# Mutating a nanobody against a Flavobacterium plasmid stabilization system protein

Target sequence: MKKKHRLIITAQAEINISDAFEYYEYNQPHVGEYFLSVLEKCFLSIETNPEIYKIAFSNFRQAKVPKFPFVVIYKVELNEIIVAKVFHTYRNPIKKIK

Starting nanobody, numbered sequentially along the chain: QVQLVESGGGLVQAGGSLRLSCAASGFDFSRANMHWYRQAPGKEREWVAAIRASGGSTHYADSVKGRFTISRDNAKNTVYLQMNSLKPEDTAVYYCNVILFSPGSYIKPYWGQGTQVTVSA

Modelled complex:
């Protein structure tokens, strides 16, 4: 399987994903593993068609993670897709402002 | 090849202490957040504790706060779980866990084989 862009997960996004995993596993066993599996499919979708999701700001795009209140914030470079953040849409009301 | 090997489990009386170790190899341990989980007979696996690579901050499940301490030694690629004031409810197989990120696999959880902890009344 040949891909046009290599998907790179930034250190910030790794922290975001680890935090979400721990949150879900603390609340209910195996939900964190399910979150990771859904997120992995989301990354595969982005890698397959990098420009299908809307530009949210500047050159960053936003993909909704199915079944979970998270979005993937990423940008498309020449040979790379950079996953910059995996952000909880409702975790902090202040972070919802613009 | 990623490997996580737990040790230090055993039989202990209620109120006693044990220290578990998880020796890690096959990845950059100093950059990884490490976790402990446990699974009691007939129950679902539950998260116990985490220690972050950056800053070494720790987090605990409510059921173990104040009794368990997670720590790490990056020179030895080892994470520890000091378990004090043990209760029969702590009886479980204890697992070490890490989540690794790579371009080919994106996100992958790895688990050790586990070490048995049995707390007698």

All structures and outcomes here come from computer predictions assessed at the binding interface, not from measurements.

## Round 1: I99L, F101G and S105Q

Q: What happens when the nanobody's CDR3 loop takes I99L, F101G and S105Q together?

A: Predicted affinity is lower, and the variant cannot be placed reliably. Originally, Ile99 rests against the target's Phe21 and Leu36, Phe101 covers Ile9, Glu14 and Ile17, and Ser105 grazes Glu40. Losing the phenylalanine ring could be costly, but no single mutation can be blamed.

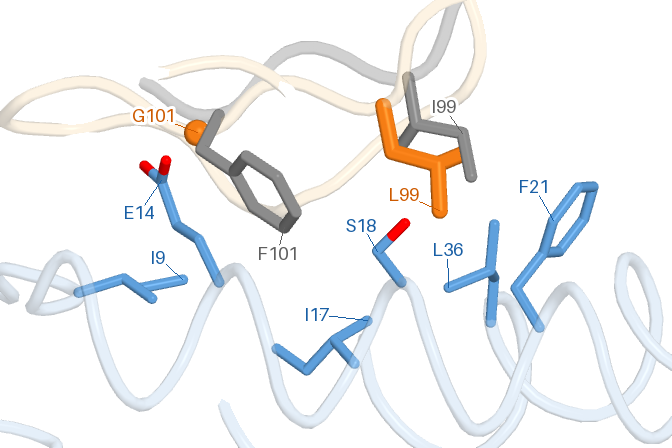
I99L and F101G near the target's Ile9, Ile17, Phe21 and Leu36, with old side chains gray, new ones orange and target residues blue. These views use one predicted model apiece and draw its polar contacts as dashes; the text counts only contacts that most of the models share.

## Round 2: Y106L

Q: How does Y106L, also in CDR3, compare?

A: Predicted affinity is about the same. Tyrosine only brushes the target's Glu40, while leucine settles against it. A hydrocarbon side chain probably gains little beside an acidic one, and the starting design remains the running best.

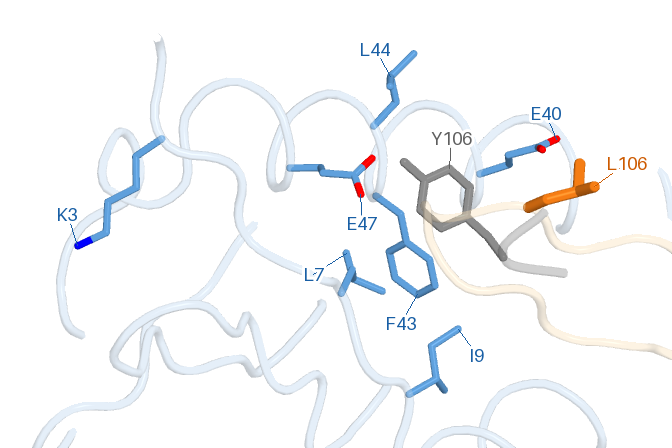
Y106L with the target's Glu40, Phe43 and Leu44.

## Round 3: S105G

Q: What does removing a CDR3 side chain with S105G do?

A: It is predicted to strengthen binding. Serine skims only the target's Glu40, whereas glycine also lies lightly against Leu7, Ile9 and Phe43. Glycine's small size and backbone freedom may let the loop approach this hydrophobic patch. S105G enters the running best.

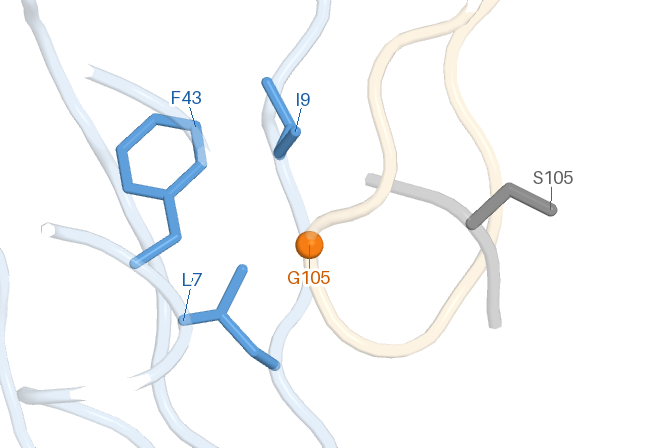
S105G near the target's Leu7, Ile9 and Phe43, with the old binder laid onto the new pose.

## Round 4: Y106R

Q: What follows from a positive charge next door, Y106R?

A: The prediction is essentially level. In the running best, Tyr106 leans on the target's Leu44. Arginine gives that up and just reaches Glu40, without forming a salt bridge. Tyrosine stays.

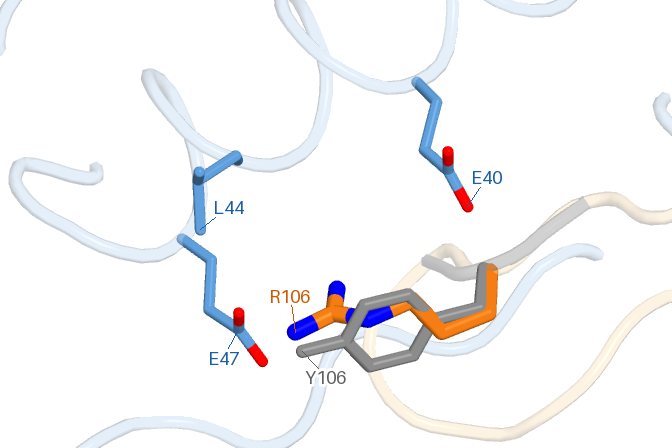
Y106R with the target's Glu40, Leu44 and Glu47.

## Round 5: G105K

Q: How does a long, charged side chain fare in G105K?

A: Predicted affinity falls sharply. Glycine's light contacts with the target's Leu7, Ile9 and Phe43 vanish, leaving lysine grazing Glu40. The nanobody's Pro109 newly meets Leu36, but that does not compensate. Lysine may keep the loop from nestling against the hydrophobic patch.

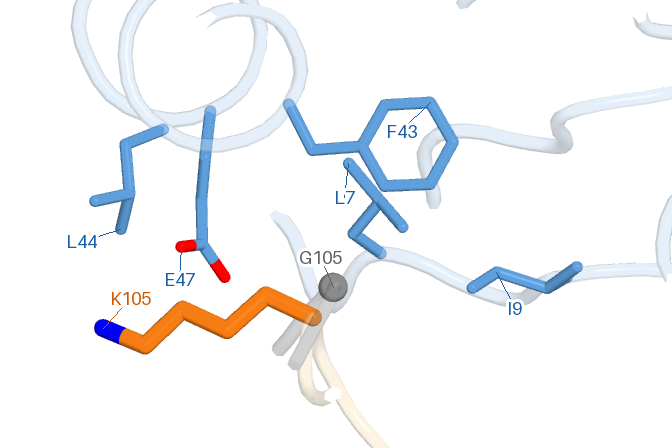
G105K with the target's Leu7, Ile9 and Phe43.

## Round 6: G105R

Q: And arginine at the same position, G105R?

A: It comes out behind in the prediction. Arginine lies along the target's Phe43 and Leu44 and forms a salt bridge with Glu47, but loses glycine's approach to Leu7 and Ile9. The loop's fit seems to matter more than an added charge pair, and Gly105 stays.

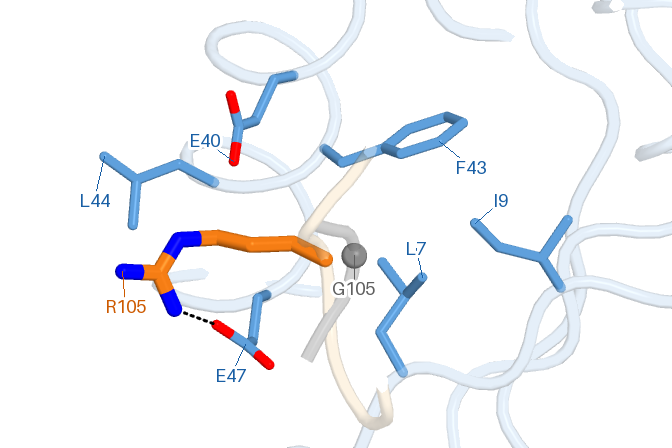
G105R with the target's Phe43, Leu44 and Glu47.

## Round 7: G104I

Q: What does G104I do to the neighboring CDR3 glycine?

A: The mutation is predicted to weaken binding. Gly104 makes a backbone-to-backbone hydrogen bond with Leu7, in a target strand, while isoleucine merely brushes Glu47. The nanobody's Ile107 also loses its backbone hydrogen bond to Glu40.

New contacts from Tyr106, Pro109 and Trp111 do not offset this. A branched residue probably disfavors the loop shape that those backbone bonds need.

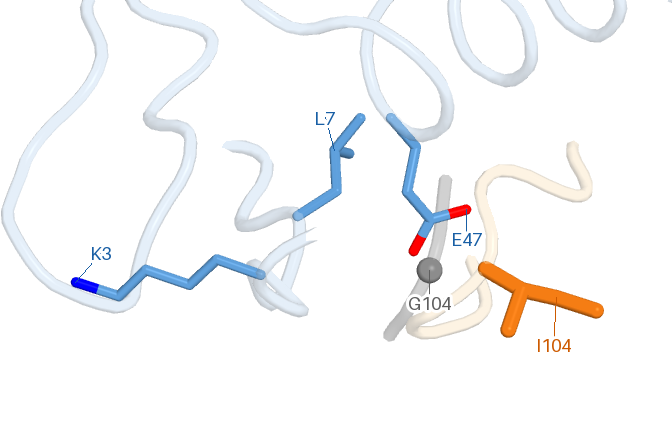
G104I with the target's Leu7 and Glu47.

## Round 8: G105E

Q: How does a negative charge, G105E, compare with glycine?

A: Predicted affinity is lower. Glutamate keeps only a faint contact with the target's Glu40, and Gly104 loses its backbone bond to Leu7. Tyr106 instead meets Leu7, Glu40 and Phe43. With both charges faring worse here, disturbed loop shape is a likelier explanation than repulsion alone.

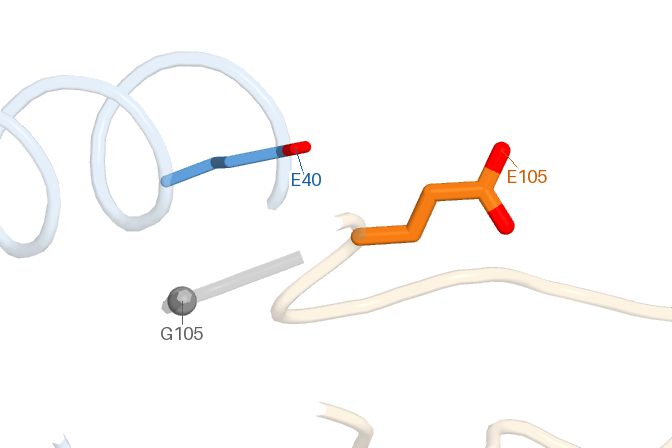
G105E near the target's Glu40, with the old binder laid onto the new pose.

## Round 9: A50S, N97L and G105R

Q: What comes of combining A50S in CDR2 with N97L and G105R in CDR3?

A: The variant falls far behind in the prediction, with no dependable binding position. Beforehand, Ala50 lightly contacts the target's Glu22, Asn97 grazes Phe21, and Gly105 sits by the hydrophobic patch. G105R is unfavorable alone, but the roles of the other mutations cannot be separated.

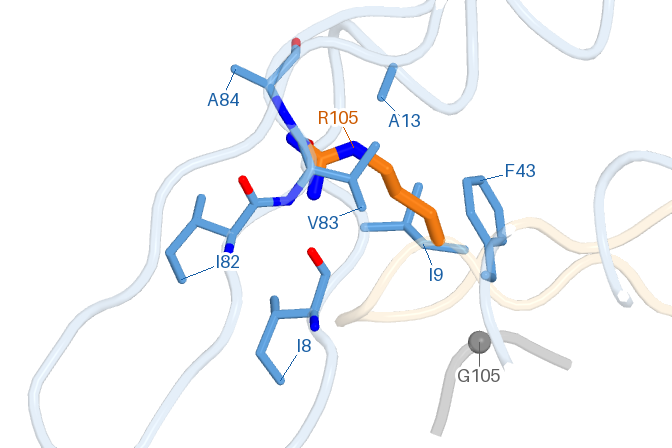
G105R near the target's Ile9 and Phe43, with the variant laid onto the earlier design's pose.

## Round 10: P109L

Q: What is the effect of P109L, farther along CDR3?

A: Predicted affinity rises. Proline has no consistent contact with the target, whereas leucine reaches Phe21 and Glu33, plausibly extending the hydrophobic cover over Phe21. Elsewhere, the nanobody's Asn33 gains a hydrogen bond to Ser18, and Trp47 meets Glu22. P109L joins S105G in the running best.

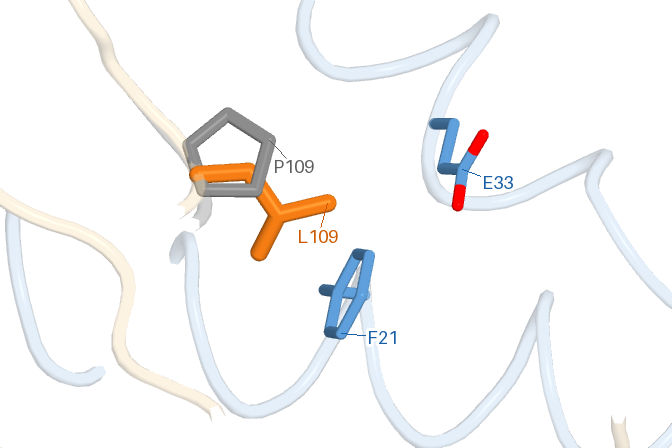
P109L with the target's Phe21 and Glu33.

## Round 11: G105L, Y106D and I107T

Q: How does CDR3 respond to G105L, Y106D and I107T?

A: Predicted affinity is far lower, and the model finds no convincing complex. In the running best, Gly105 and Tyr106 touch the target lightly, while Ile107 nestles among Leu36, Leu39, Glu40 and Phe43. Added bulk at 105, an acid near Glu40 and a smaller, polar residue at 107 could each contribute.

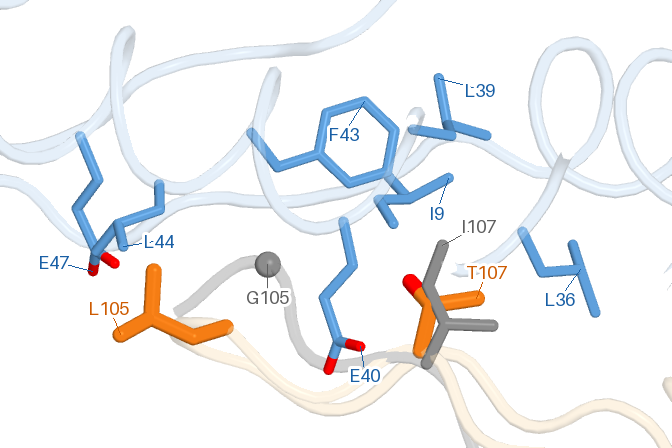
I107T and G105L with the target's Leu36, Leu39, Glu40 and Phe43.

## Round 12: Y106R

Q: How does Y106R behave with Leu109 in place?

A: Predicted affinity hardly moves. Tyrosine and arginine both just skim the target's Glu40, suggesting this side chain contributes little. The nanobody's Asn33 loses its hydrogen bond to Ser18 and Trp47 leaves Glu22, at no evident cost. The running best is unchanged.

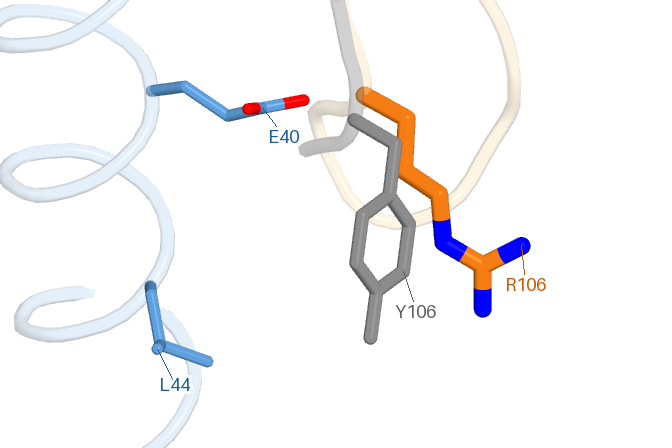
Y106R with the target's Glu40 and Leu44.

## Round 13: R52K

Q: What does swapping one basic residue for another, R52K, do in CDR2?

A: The designs are about even in the prediction. Arg52 now rests on the target's Ile15, while lysine forms salt bridges with Asp19 and Glu22, as arginine does in the starting design.

Other contacts shift: the nanobody's Asn33 moves from Ser18 to Glu22, Tyr37 trades Phe21 for a hydrogen bond to Glu25, and Leu109 reaches Leu36. Gains and losses may cancel. Arg52 stays.

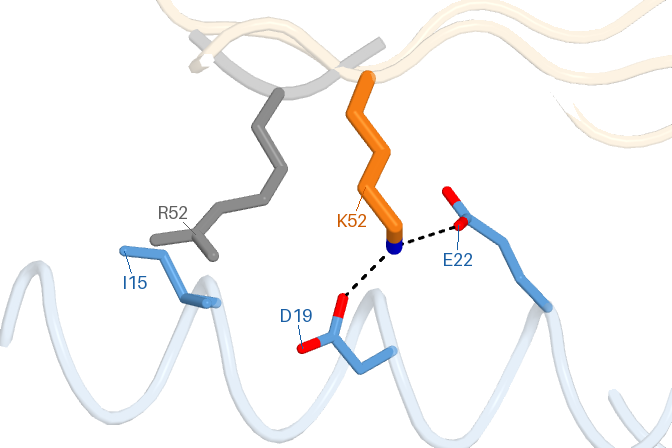
R52K with the target's Ile15, Asp19 and Glu22.

## Round 14: I107L

Q: What happens when I107L moves a side-chain branch in CDR3?

A: It is predicted to weaken binding greatly. Both residues contact the target's Leu36, Leu39, Glu40 and Phe43, and both keep the backbone hydrogen bond to Glu40. The contacts do not explain the drop, though isoleucine's exact shape may matter. Ile107 is retained.

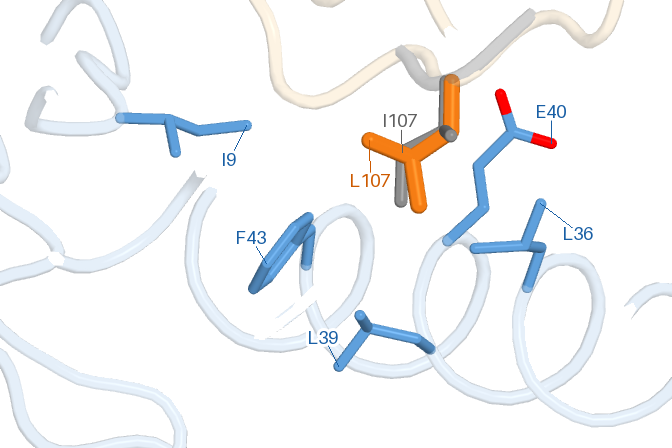
I107L with the target's Leu36, Leu39, Glu40 and Phe43.

## Round 15: F101L, P103Y and G105P

Q: Where do F101L, P103Y and G105P leave the design?

A: Predicted affinity is roughly unchanged. Leu101 preserves phenylalanine's contacts with the target's Ile9, Glu14 and Ile17. Tyr103 loses proline's contact with Arg6, and Pro105 lies against Phe43, Leu44 and Glu47, away from Leu7 and Ile9.

Position 105 can thus accept compact proline in this company, although opposing effects may be hidden. None of these mutations is carried forward.

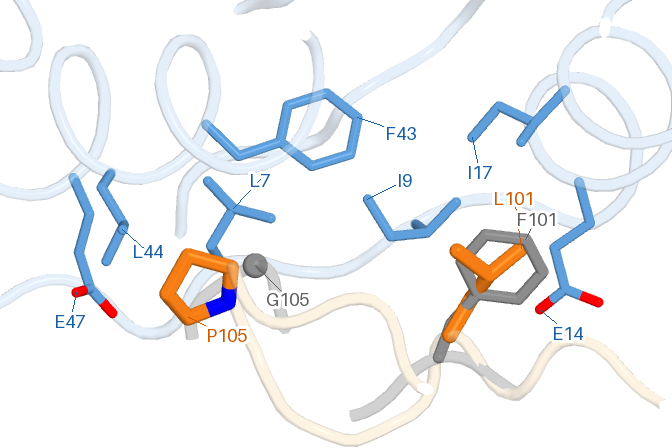
G105P and F101L with the target's Ile9, Ile17, Phe43 and Leu44.

## Round 16: N33A, R52K and Y106R

Q: What results when N33A in CDR1 accompanies R52K and Y106R?

A: The combination comes out ahead in the prediction and becomes the running best. Asn33's hydrogen bond to the target's Ser18 gives way to alanine's light contact with Ser18 and Glu22. Lys52 leaves Ile15 for salt bridges with Asp19 and Glu22, and position 106 still grazes Glu40.

The nanobody's Tyr37 gains a hydrogen bond to Glu25 and Leu109 reaches Leu36, while Trp47 leaves Glu22 and Ala61 leaves Tyr26. R52K and Y106R are each neutral alone, so the gain may come from N33A or from the mutations acting together.

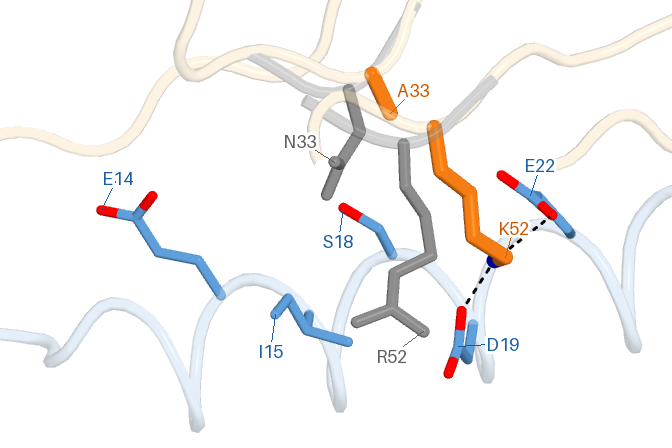
R52K and N33A with the target's Ser18, Asp19 and Glu22.

## The final design and what the target wants

The best design carries N33A, R52K, S105G, Y106R and P109L. Its predicted affinity is far higher than that of the starting nanobody, and its interface is modelled with confidence.

Final sequence: QVQLVESGGGLVQAGGSLRLSCAASGFDFSRAAMHWYRQAPGKEREWVAAIKASGGSTHYADSVKGRFTISRDNAKNTVYLQMNSLKPEDTAVYYCNVILFSPGGRIKLYWGQGTQVTVSA

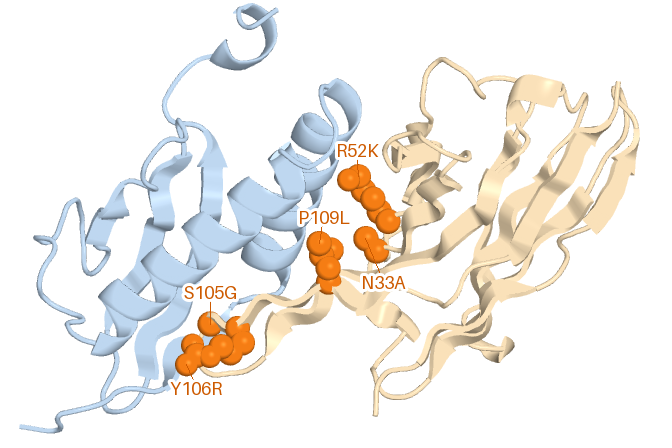
The final complex, with the target pale blue, the binder pale orange and side chains that differ from the start as orange spheres.

The predictions favor hydrophobic CDR3 side chains against the target's helices and adjoining strand. Ile99 and Leu109 cover Phe21 and Leu36, Phe101 lies over Ile9 and Ile17, and Ile107 fits against Leu36, Leu39 and Phe43. Position 107 favors isoleucine even over leucine, while 101 accepts leucine in one combination.

They also favor glycine at 104 and 105, in a loop that makes backbone hydrogen bonds to the target's Leu7 and Glu40. Avoid isoleucine at 104 and long, charged side chains at 105, even when they offer a salt bridge. Position 106 tolerates tyrosine, leucine or arginine.

Around this core, the modelled interface meets the target's acids with basic or polar partners: the nanobody's Arg31 with Glu14, Lys52 with Asp19 and Glu22, His35 with Glu22, and Tyr37 with Glu25. Framework residues Trp47 and Asp62 engage the target's Tyr26. Of these positions only 52 is varied, and there lysine and arginine perform similarly, with lysine favored alongside Ala33 and Arg106.